# Side-chain edits in a minibinder for an HD domain protein

The target is an HD domain-containing protein from Gammaproteobacteria, and its sequence may represent just one domain.

Target sequence: MTDDHSTGLDAPANDPMVTGIVDRLRRELDASLSYHRPAHTEDVVQQALTLAKLDALDAHSMLLIAVAAAFHDAGFLVTRSGHESVGADMATAAMAKDKRFSQKDIDIVANMIMDTQVYQTGAVHRSNTPLSAWLLDADLANFGRDDFFEQFHLVALENKIEPECLVSATIDLMDRHTWQSPAGSACFESKKHKNREALTQASF

The starting design is a 70-residue minibinder: MKRKSSEEEEEEEEKMKKAFKEFEKLNKKYKELKKKKGKNSEELKKVLEKIRKKHLYFLLYFLQLFIPRR

The predicted pose of the binder on its target:
Amino acid sequence: MTDDHSTGLDAPANDPMVTGIVDRLRRELDASLSYHRPAHTEDVVQQALTLAKLDALDAHSMLLIAVAAAFHDAGFLVTRSGHESVGADMATAAMAKDKRFSQKDIDIVANMIMDTQVYQTGAVHRSNTPLSAWLLDADLANFGRDDFFEQFHLVALENKIEPECLVSATIDLMDRHTWQSPAGSACFESKKHKNREALTQASF
Amino acid sequence: MKRKSSEEEEEEEEKMKKAFKEFEKLNKKYKELKKKKGKNSEELKKVLEKIRKKHLYFLLYFLQLFIPRR
């Protein structure tokens, strides 16, 4: 058993590039970030890969999605403002040292990370790569899951907002949001409607 | 990708900062009223209605500072 490490590198979630940045987030990320904590990044990686597998994306695409998901919030290590750009630069630097990735691959991942920015009017996201849909759906997947209210409270806590004061902004965001991938729509549309209705009636 | 700065862009950014400061005041007022009264009063409902009517201005700080003009 001279190199068990190479047999573990085939799975995109366990890729050293993915686990490496997640481990760095665990060591270095500001602990006061209750929503944007390392567990959020881990959740987005797993969710994006699940959706991509359901839509039958190939192994290389799934690796690029996993890398993009792992780095999408890494910019919070450096800055809050413009964290997407910093995360994209960090992914670019890491990928450039790895022979598995062409320049086209690097550009796709950087643009996927930039696509995670949220817009205040119109569509919540703008998808500029053939792979962004799965990352974008994973990033907001909690809208359509059982952990919706848990995540809602973490957003309020991180931003020092009373939960009742966040309700209308969250409803507005959910109303402008649409699922970008076939799997995202199939998995999350029904529960998202139920969560939105529950939020309008919630007592905190 | 350098953007031309204009006086309209600076005025819009200033409106957003003012709206966010107003949201912070309303959030703080809500927190204090809820603590004092320990109840769902008409005063609390009025604060929430103000936040609801202005929520587009408040979202910028928590989601993005940038608003596409078109």

The site centres on the target's I161 and E162, in a loop, and the helix running on from E164 to L173. Binder helix 1 lies against the loop and the start of that helix. Binder helix 2 follows the helix and reaches a second target loop at V118 and Q120.

All structures and outcomes here come from computation, and none from an assay. Each mutant is made from the current lead, the best design so far, and compared with it.

## 1. L59A/L63W/Q64F

The L59A/L63W/Q64F mutant is predicted to bind tighter than the starting design. All three edits lie in helix 2, and the pose shifts.

L63 touched target V118 and L173. W63 packs among target Y35, F143, F148, F152, V155, T170 and L173, and hydrogen-bonds to T170 and, through its backbone, to H36. Tryptophan suits such a pocket, offering a broad nonpolar face and a hydrogen-bond donor. Q64 only grazed the target, whereas F64 packs against V118, V124, H125, L140 and L173. The smaller A59 keeps target A169 and trades D172 for L173.

Burying the aromatic rings probably helps, though no edit is tested alone. This mutant becomes the current lead.

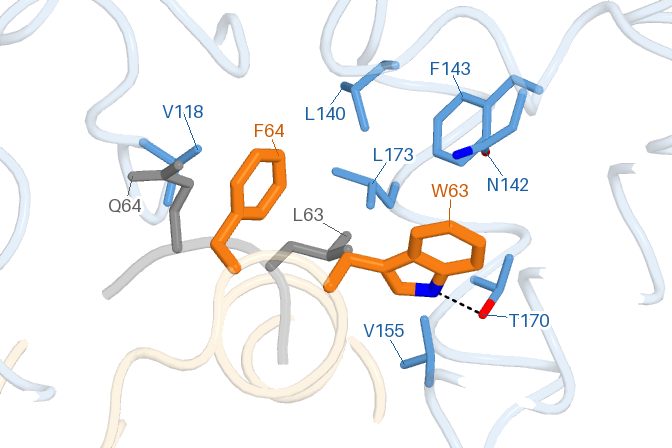
L63W and Q64F near target V118, L140, F143 and L173, with the old binder laid onto the new pose, old side chains gray, new ones orange and target residues blue. In every panel, a dashed line is a polar contact in that particular model; the discussion ignores those that don't recur across predictions.

## 2. R3Y

The binder is changed by R3Y, with no net effect on predicted binding. Neither side chain makes steady contact with the target from this N-terminal loop, which likely explains the indifference. The lead keeps R3.

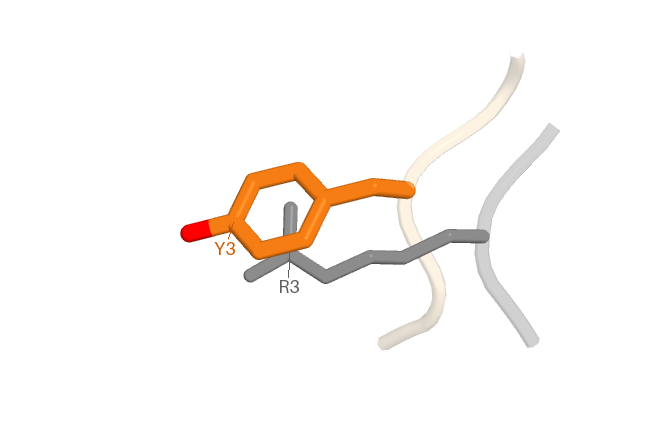
R3Y, with the old binder laid onto the new pose and no target residue close enough to draw.

## 3. L48I/A59F/F62Y

Set against the current lead, L48I/A59F/F62Y is judged about equivalent in predicted binding. The pose, however, is different. In helix 2, I48 retains leucine's contacts with target E164 and C165. F59 leaves target A169 and L173 and only brushes Q120. Y62 also moves to Q120, giving up F62's contacts with target N159, I161 and L166. A tie in another pose says little about whether these side chains fit the original one. The lead stands.

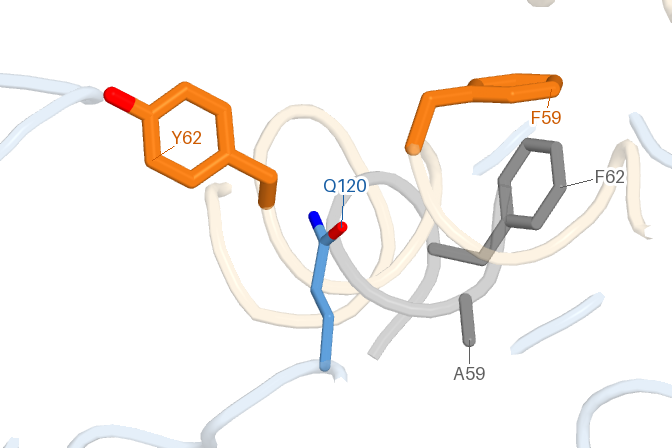
F62Y and A59F near target Q120, with the old binder laid onto the new pose.

## 4. E24M

The E24M mutant versus the current lead: it is predicted to bind tighter. E24, in helix 1, had no steady partner, while M24 packs against target I161. A flexible, nonpolar methionine plausibly covers this isoleucine better than a charged carboxylate can. The edit is carried forward.

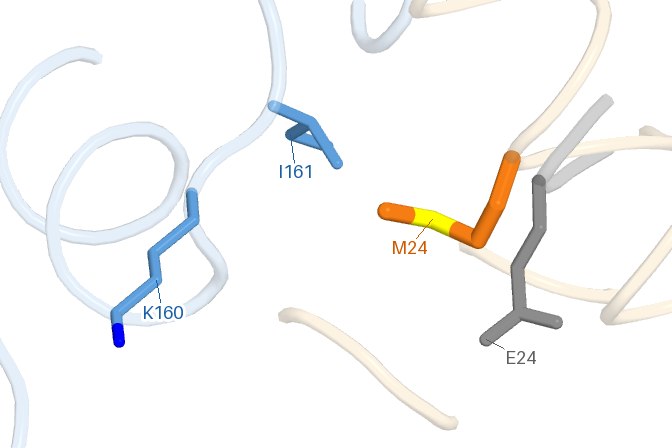
E24M beside target K160 and I161.

## 5. K34M/R52Q/R69K

The binder is changed by K34M/R52Q/R69K, and a large impairment of predicted binding follows. K34, in helix 1, formed salt bridges with target E162 and E164, but the neutral M34 just grazes E164. Q52, in helix 2, still touches target S168, and K69, in the C-terminal loop, gains only a faint contact with target S81. Lost charge pairing is the likeliest cause, although the edits are not separated. None is kept.

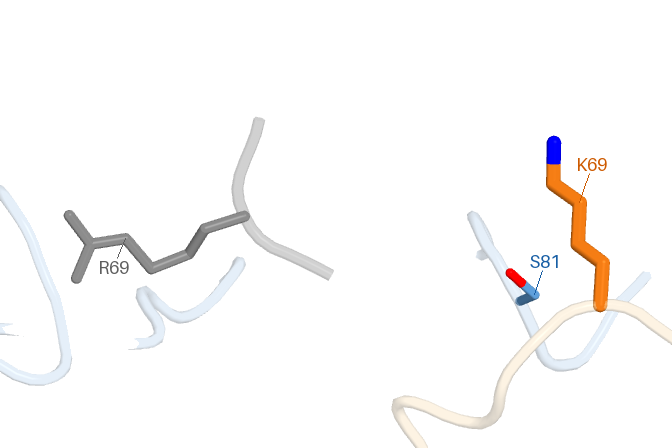
R69K near target S81, with the old binder laid onto the new pose.

## 6. F23V/N27Y/Y61D

Compared with the current lead, F23V/N27Y/Y61D is judged far worse in predicted binding. In helix 1, F23 covered target I161 and C165, which the short V23 no longer reaches. Y27 keeps asparagine's packing but loses its hydrogen bond to the backbone of target E162. Position 61, in helix 2, is marginal before and after. Binder M24 also loses target I161, so the damage seems centred on this patch. The lead is unchanged.

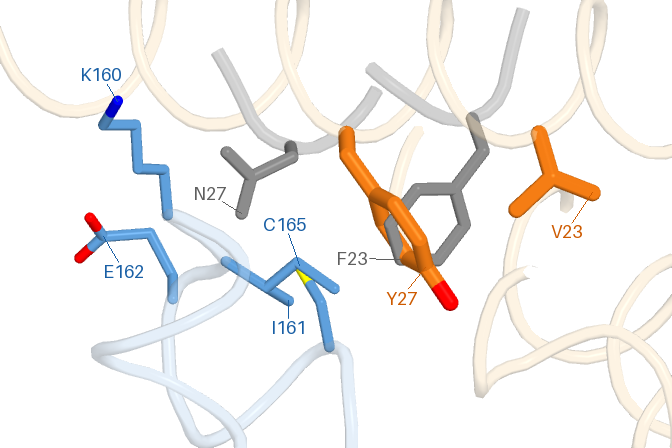
N27Y and F23V beside target I161, E162 and C165.

## 7. F23L/N27Q/K31L

F23L/N27Q/K31L versus the current lead: the mutant is expected to bind far more weakly. Q27 hydrogen-bonds to the backbone of target K160 and E162, though it leaves C165, and L31 touches target E162 as lysine did. L23, like valine before it, makes no steady contact. This suggests that position 23 needs the reach of a ring, but both mutants also alter N27. These edits are dropped.

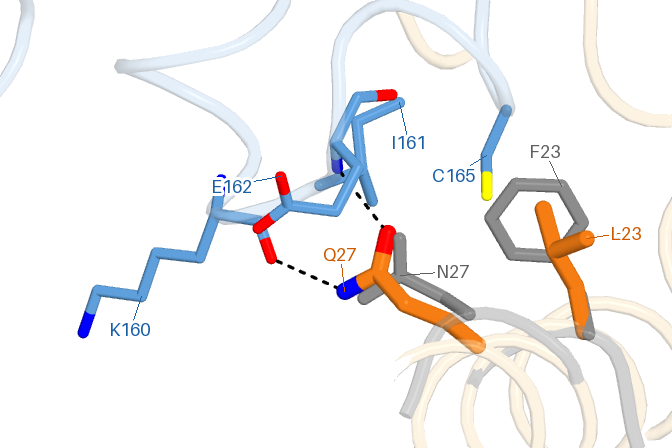
N27Q and F23L beside target K160, I161, E162 and C165.

## 8. N27R

The binder is changed by N27R alone, and predicted binding suffers heavily. Arginine hydrogen-bonds to the backbone of target N159 instead of E162 and no longer touches C165. Its binder neighbours lose contacts too: F23 with target C165, M24 with I161 and K31 with E162. Asparagine's compact amide appears to anchor the target loop while letting helix 1 sit close. Every longer replacement tried belongs to a much poorer mutant, and N27 stays.

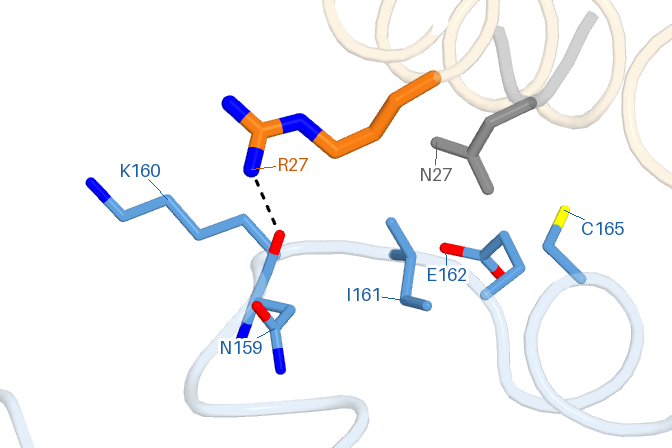
N27R among target N159, K160, I161, E162 and C165.

## 9. Y30R/F64H/R69W

Measured against the current lead, Y30R/F64H/R69W is far worse in predicted binding. The prediction settles on no reliable pose, so its contacts cannot be read. In the lead, Y30 of helix 1 lies on target E162, E164 and C165, F64 occupies a largely nonpolar patch, and R69 has no steady partner. More polar side chains at 30 and 64 may undermine both areas of packing. Nothing is carried forward.

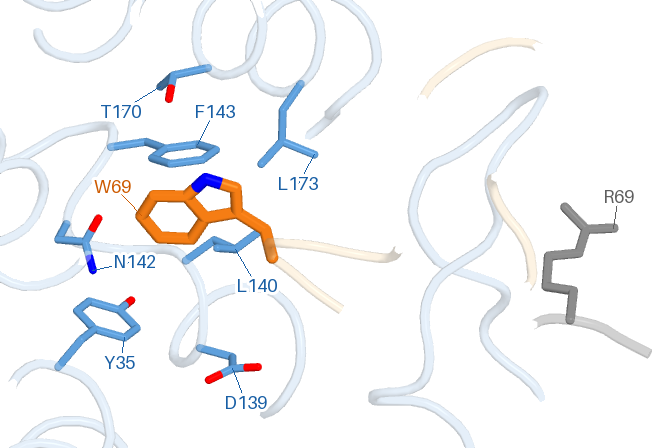
R69W, with the mutant laid onto the earlier design's pose near target Y35, L140, F143 and L173.

## 10. Y30W/F62L/L65N

The Y30W/F62L/L65N mutant is predicted to bind far more weakly than the current lead. Yet W30 and L62 keep their predecessors' partners, including the hydrogen bond from the backbone at 62 to target N159. In the loop after helix 2, N65 retains target F76 but loses R80. A polar amide may suit that spot poorly, but the contacts do not explain so large a drop. The lead holds.

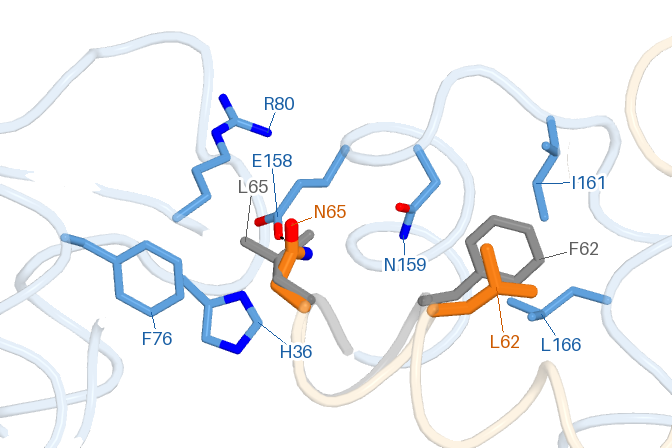
L65N and F62L near target F76, R80, N159, I161 and L166.

## 11. H55A

The binder is changed by H55A, and what follows is impaired predicted binding. H55, in helix 2, has no steady contact in this lead, and A55 only skims target C165, S168 and A169. Elsewhere, binder F23 loses target C165 and W63 loses F148. Histidine may help seat the helix, but its own contacts offer no explanation. H55 is retained.

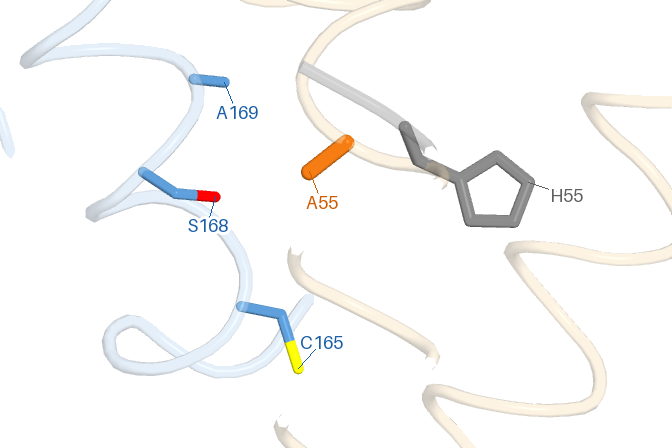
H55A facing target C165, S168 and A169.

## 12. L48Y

Against the current lead, L48Y is judged worse in predicted binding. Tyrosine touches target E164 and C165 just as leucine did, but binder F23 loses I161 and C165, and N27 loses its hydrogen bond to the E162 backbone. The bulkier ring may nudge helix 1 out of place, which would fit isoleucine's presence in an earlier tie. Binder Y30 and H55 gain contacts, as in several other weaker mutants, without making up the loss. L48 stays.

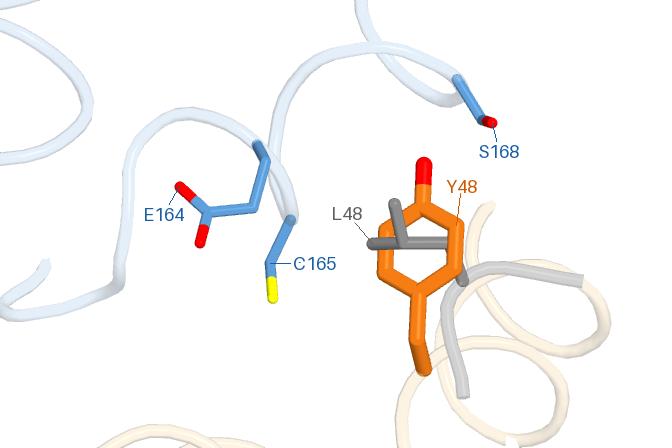
L48Y beside target E164, C165 and S168.

## 13. F20Y/L56V/F66G

F20Y/L56V/F66G versus the current lead: the mutant is predicted to bind tighter. The edited residues themselves touch little. Y20, in helix 1, newly grazes target N159. V56, in helix 2, gives up leucine's packing on target S168 and D172. G66, in the C-terminal loop, swaps a faint contact with target Q120 for faint ones with H83 and E84.

The clearer gains are elsewhere: binder E12 and the backbone of P68 hydrogen-bond to target Q120, and P68 packs against V118. Glycine's flexibility may let the tail settle there, though no single edit can be credited. This mutant becomes the current lead.

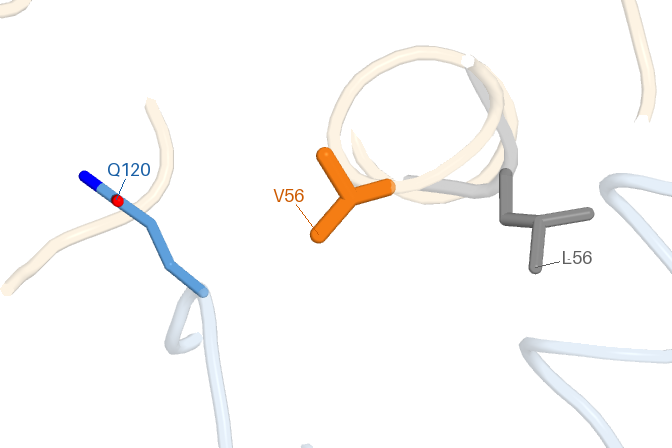
L56V near target Q120, with the old binder laid onto the new pose.

## 14. L65A

The binder is changed by L65A, which impairs predicted binding. Leucine packed against target H36, F76 and R80, and alanine loses H36. New contacts from binder Y61 to target R80 do not compensate. Together with the asparagine mutant, this suggests a need for a sizeable nonpolar side chain here. The lead keeps L65.

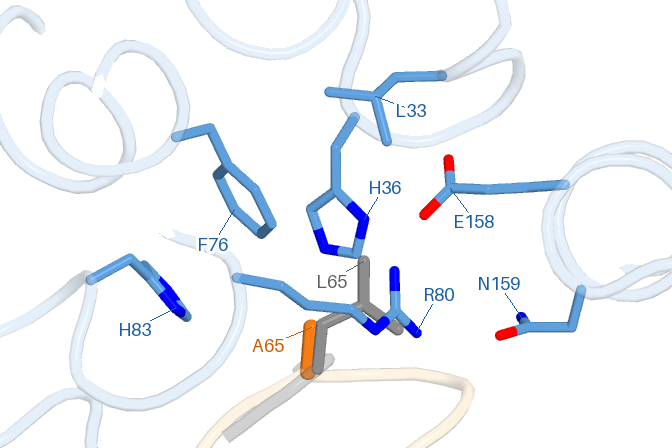
L65A near target H36, F76 and R80.

## 15. R3F/Y30N/K39F

Compared with the current lead, R3F/Y30N/K39F is judged worse in predicted binding. Position 3 again has no steady partner. N30 hydrogen-bonds to target E164 but loses the ring's packing on E162. In the loop between the helices, F39 forfeits lysine's hydrogen bond to the backbone of target F204. Either loss could matter, and the edits are dropped.

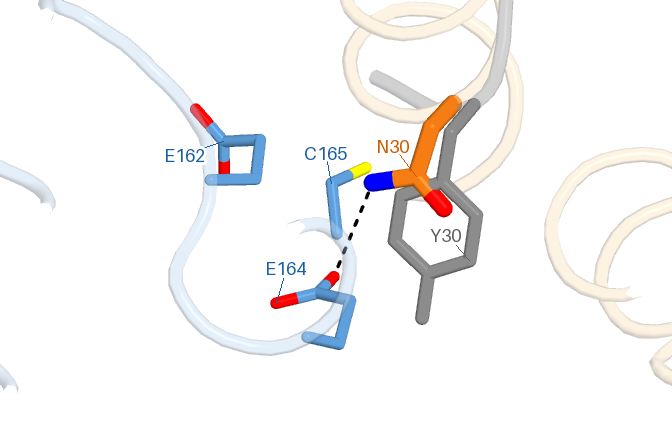
Y30N beside target E162, E164 and C165.

## 16. R69E

The R69E mutant is expected to bind more weakly than the current lead. In this lead, R69 hydrogen-bonds to target Q117, packs against Q117 and Y119, and pairs backbone to backbone with V118 and Q120. E69 holds none of these contacts, and binder L65 loses target H36 and F76. Arginine's long, hydrogen-donating side chain apparently helps fasten the tail, so a position that was once idle now matters. R69 remains.

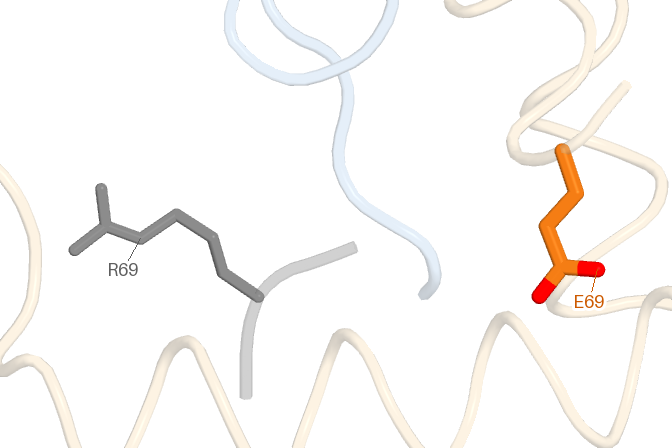
R69E, with the old binder laid onto the new pose and no target residue close enough to draw.

## 17. E12Y

The binder is changed by E12Y, and predicted binding stays about the same. In helix 1, tyrosine replaces glutamate's hydrogen bond to target Q120 with packing on that residue. Binder P68 loses its backbone hydrogen bond to Q120, while P68 and R69 gain contacts with target Y119. The exchanges seem to cancel, and the lead keeps E12.

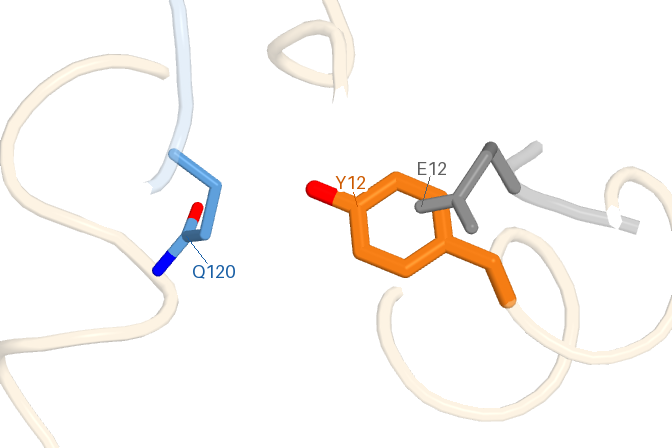
E12Y beside target Q120.

## The final design and what the target wants

The best design carries F20Y/E24M/L56V/L59A/L63W/Q64F/F66G. Its interface is confidently modelled, and it is predicted to bind far better than the starting design.

Final sequence: MKRKSSEEEEEEEEKMKKAYKEFMKLNKKYKELKKKKGKNSEELKKVLEKIRKKHVYFALYFWFLGIPRR

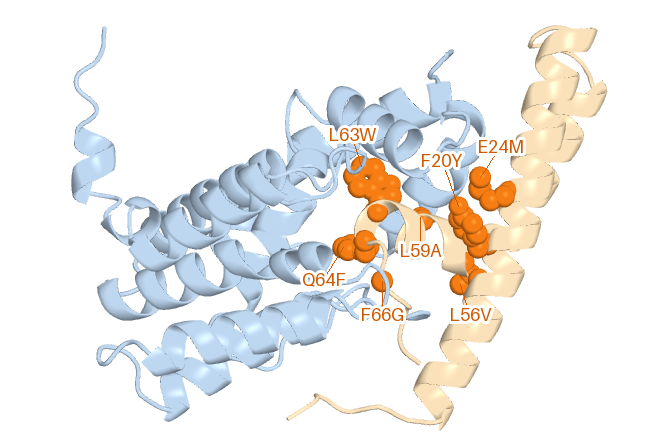
The whole final complex, with the target pale blue, the binder pale orange and side chains that differ from the start as orange spheres.

The predictions favor large aromatics at the end of binder helix 2: W63 in the pocket lined by target F143, F148, F152 and V155, and F64 against V118 and L140. These arrive together with a small A59, so their separate contributions are unknown. Beside them, F62 rests on target I161 and L166, and L65 supplies nonpolar bulk against H36 and F76.

Around target I161 and C165, the predictions favor nonpolar cover from binder F23 and M24, a compact amide at 27, and an aliphatic residue at 48. The acidic target E162 and E164 appear well served by Y30's ring and a positive K34, though these are only edited in combinations. In the tail, the favored arrangement has G66, with P68 and R69 lying along target Q117 to Q120.

The predictions argue against lengthening residue 27, placing a bulky ring at 48, trimming H55 or L65 to alanine, and reversing the charge at 69. Shrinking F23 and neutralizing K34 also look risky, on less direct evidence.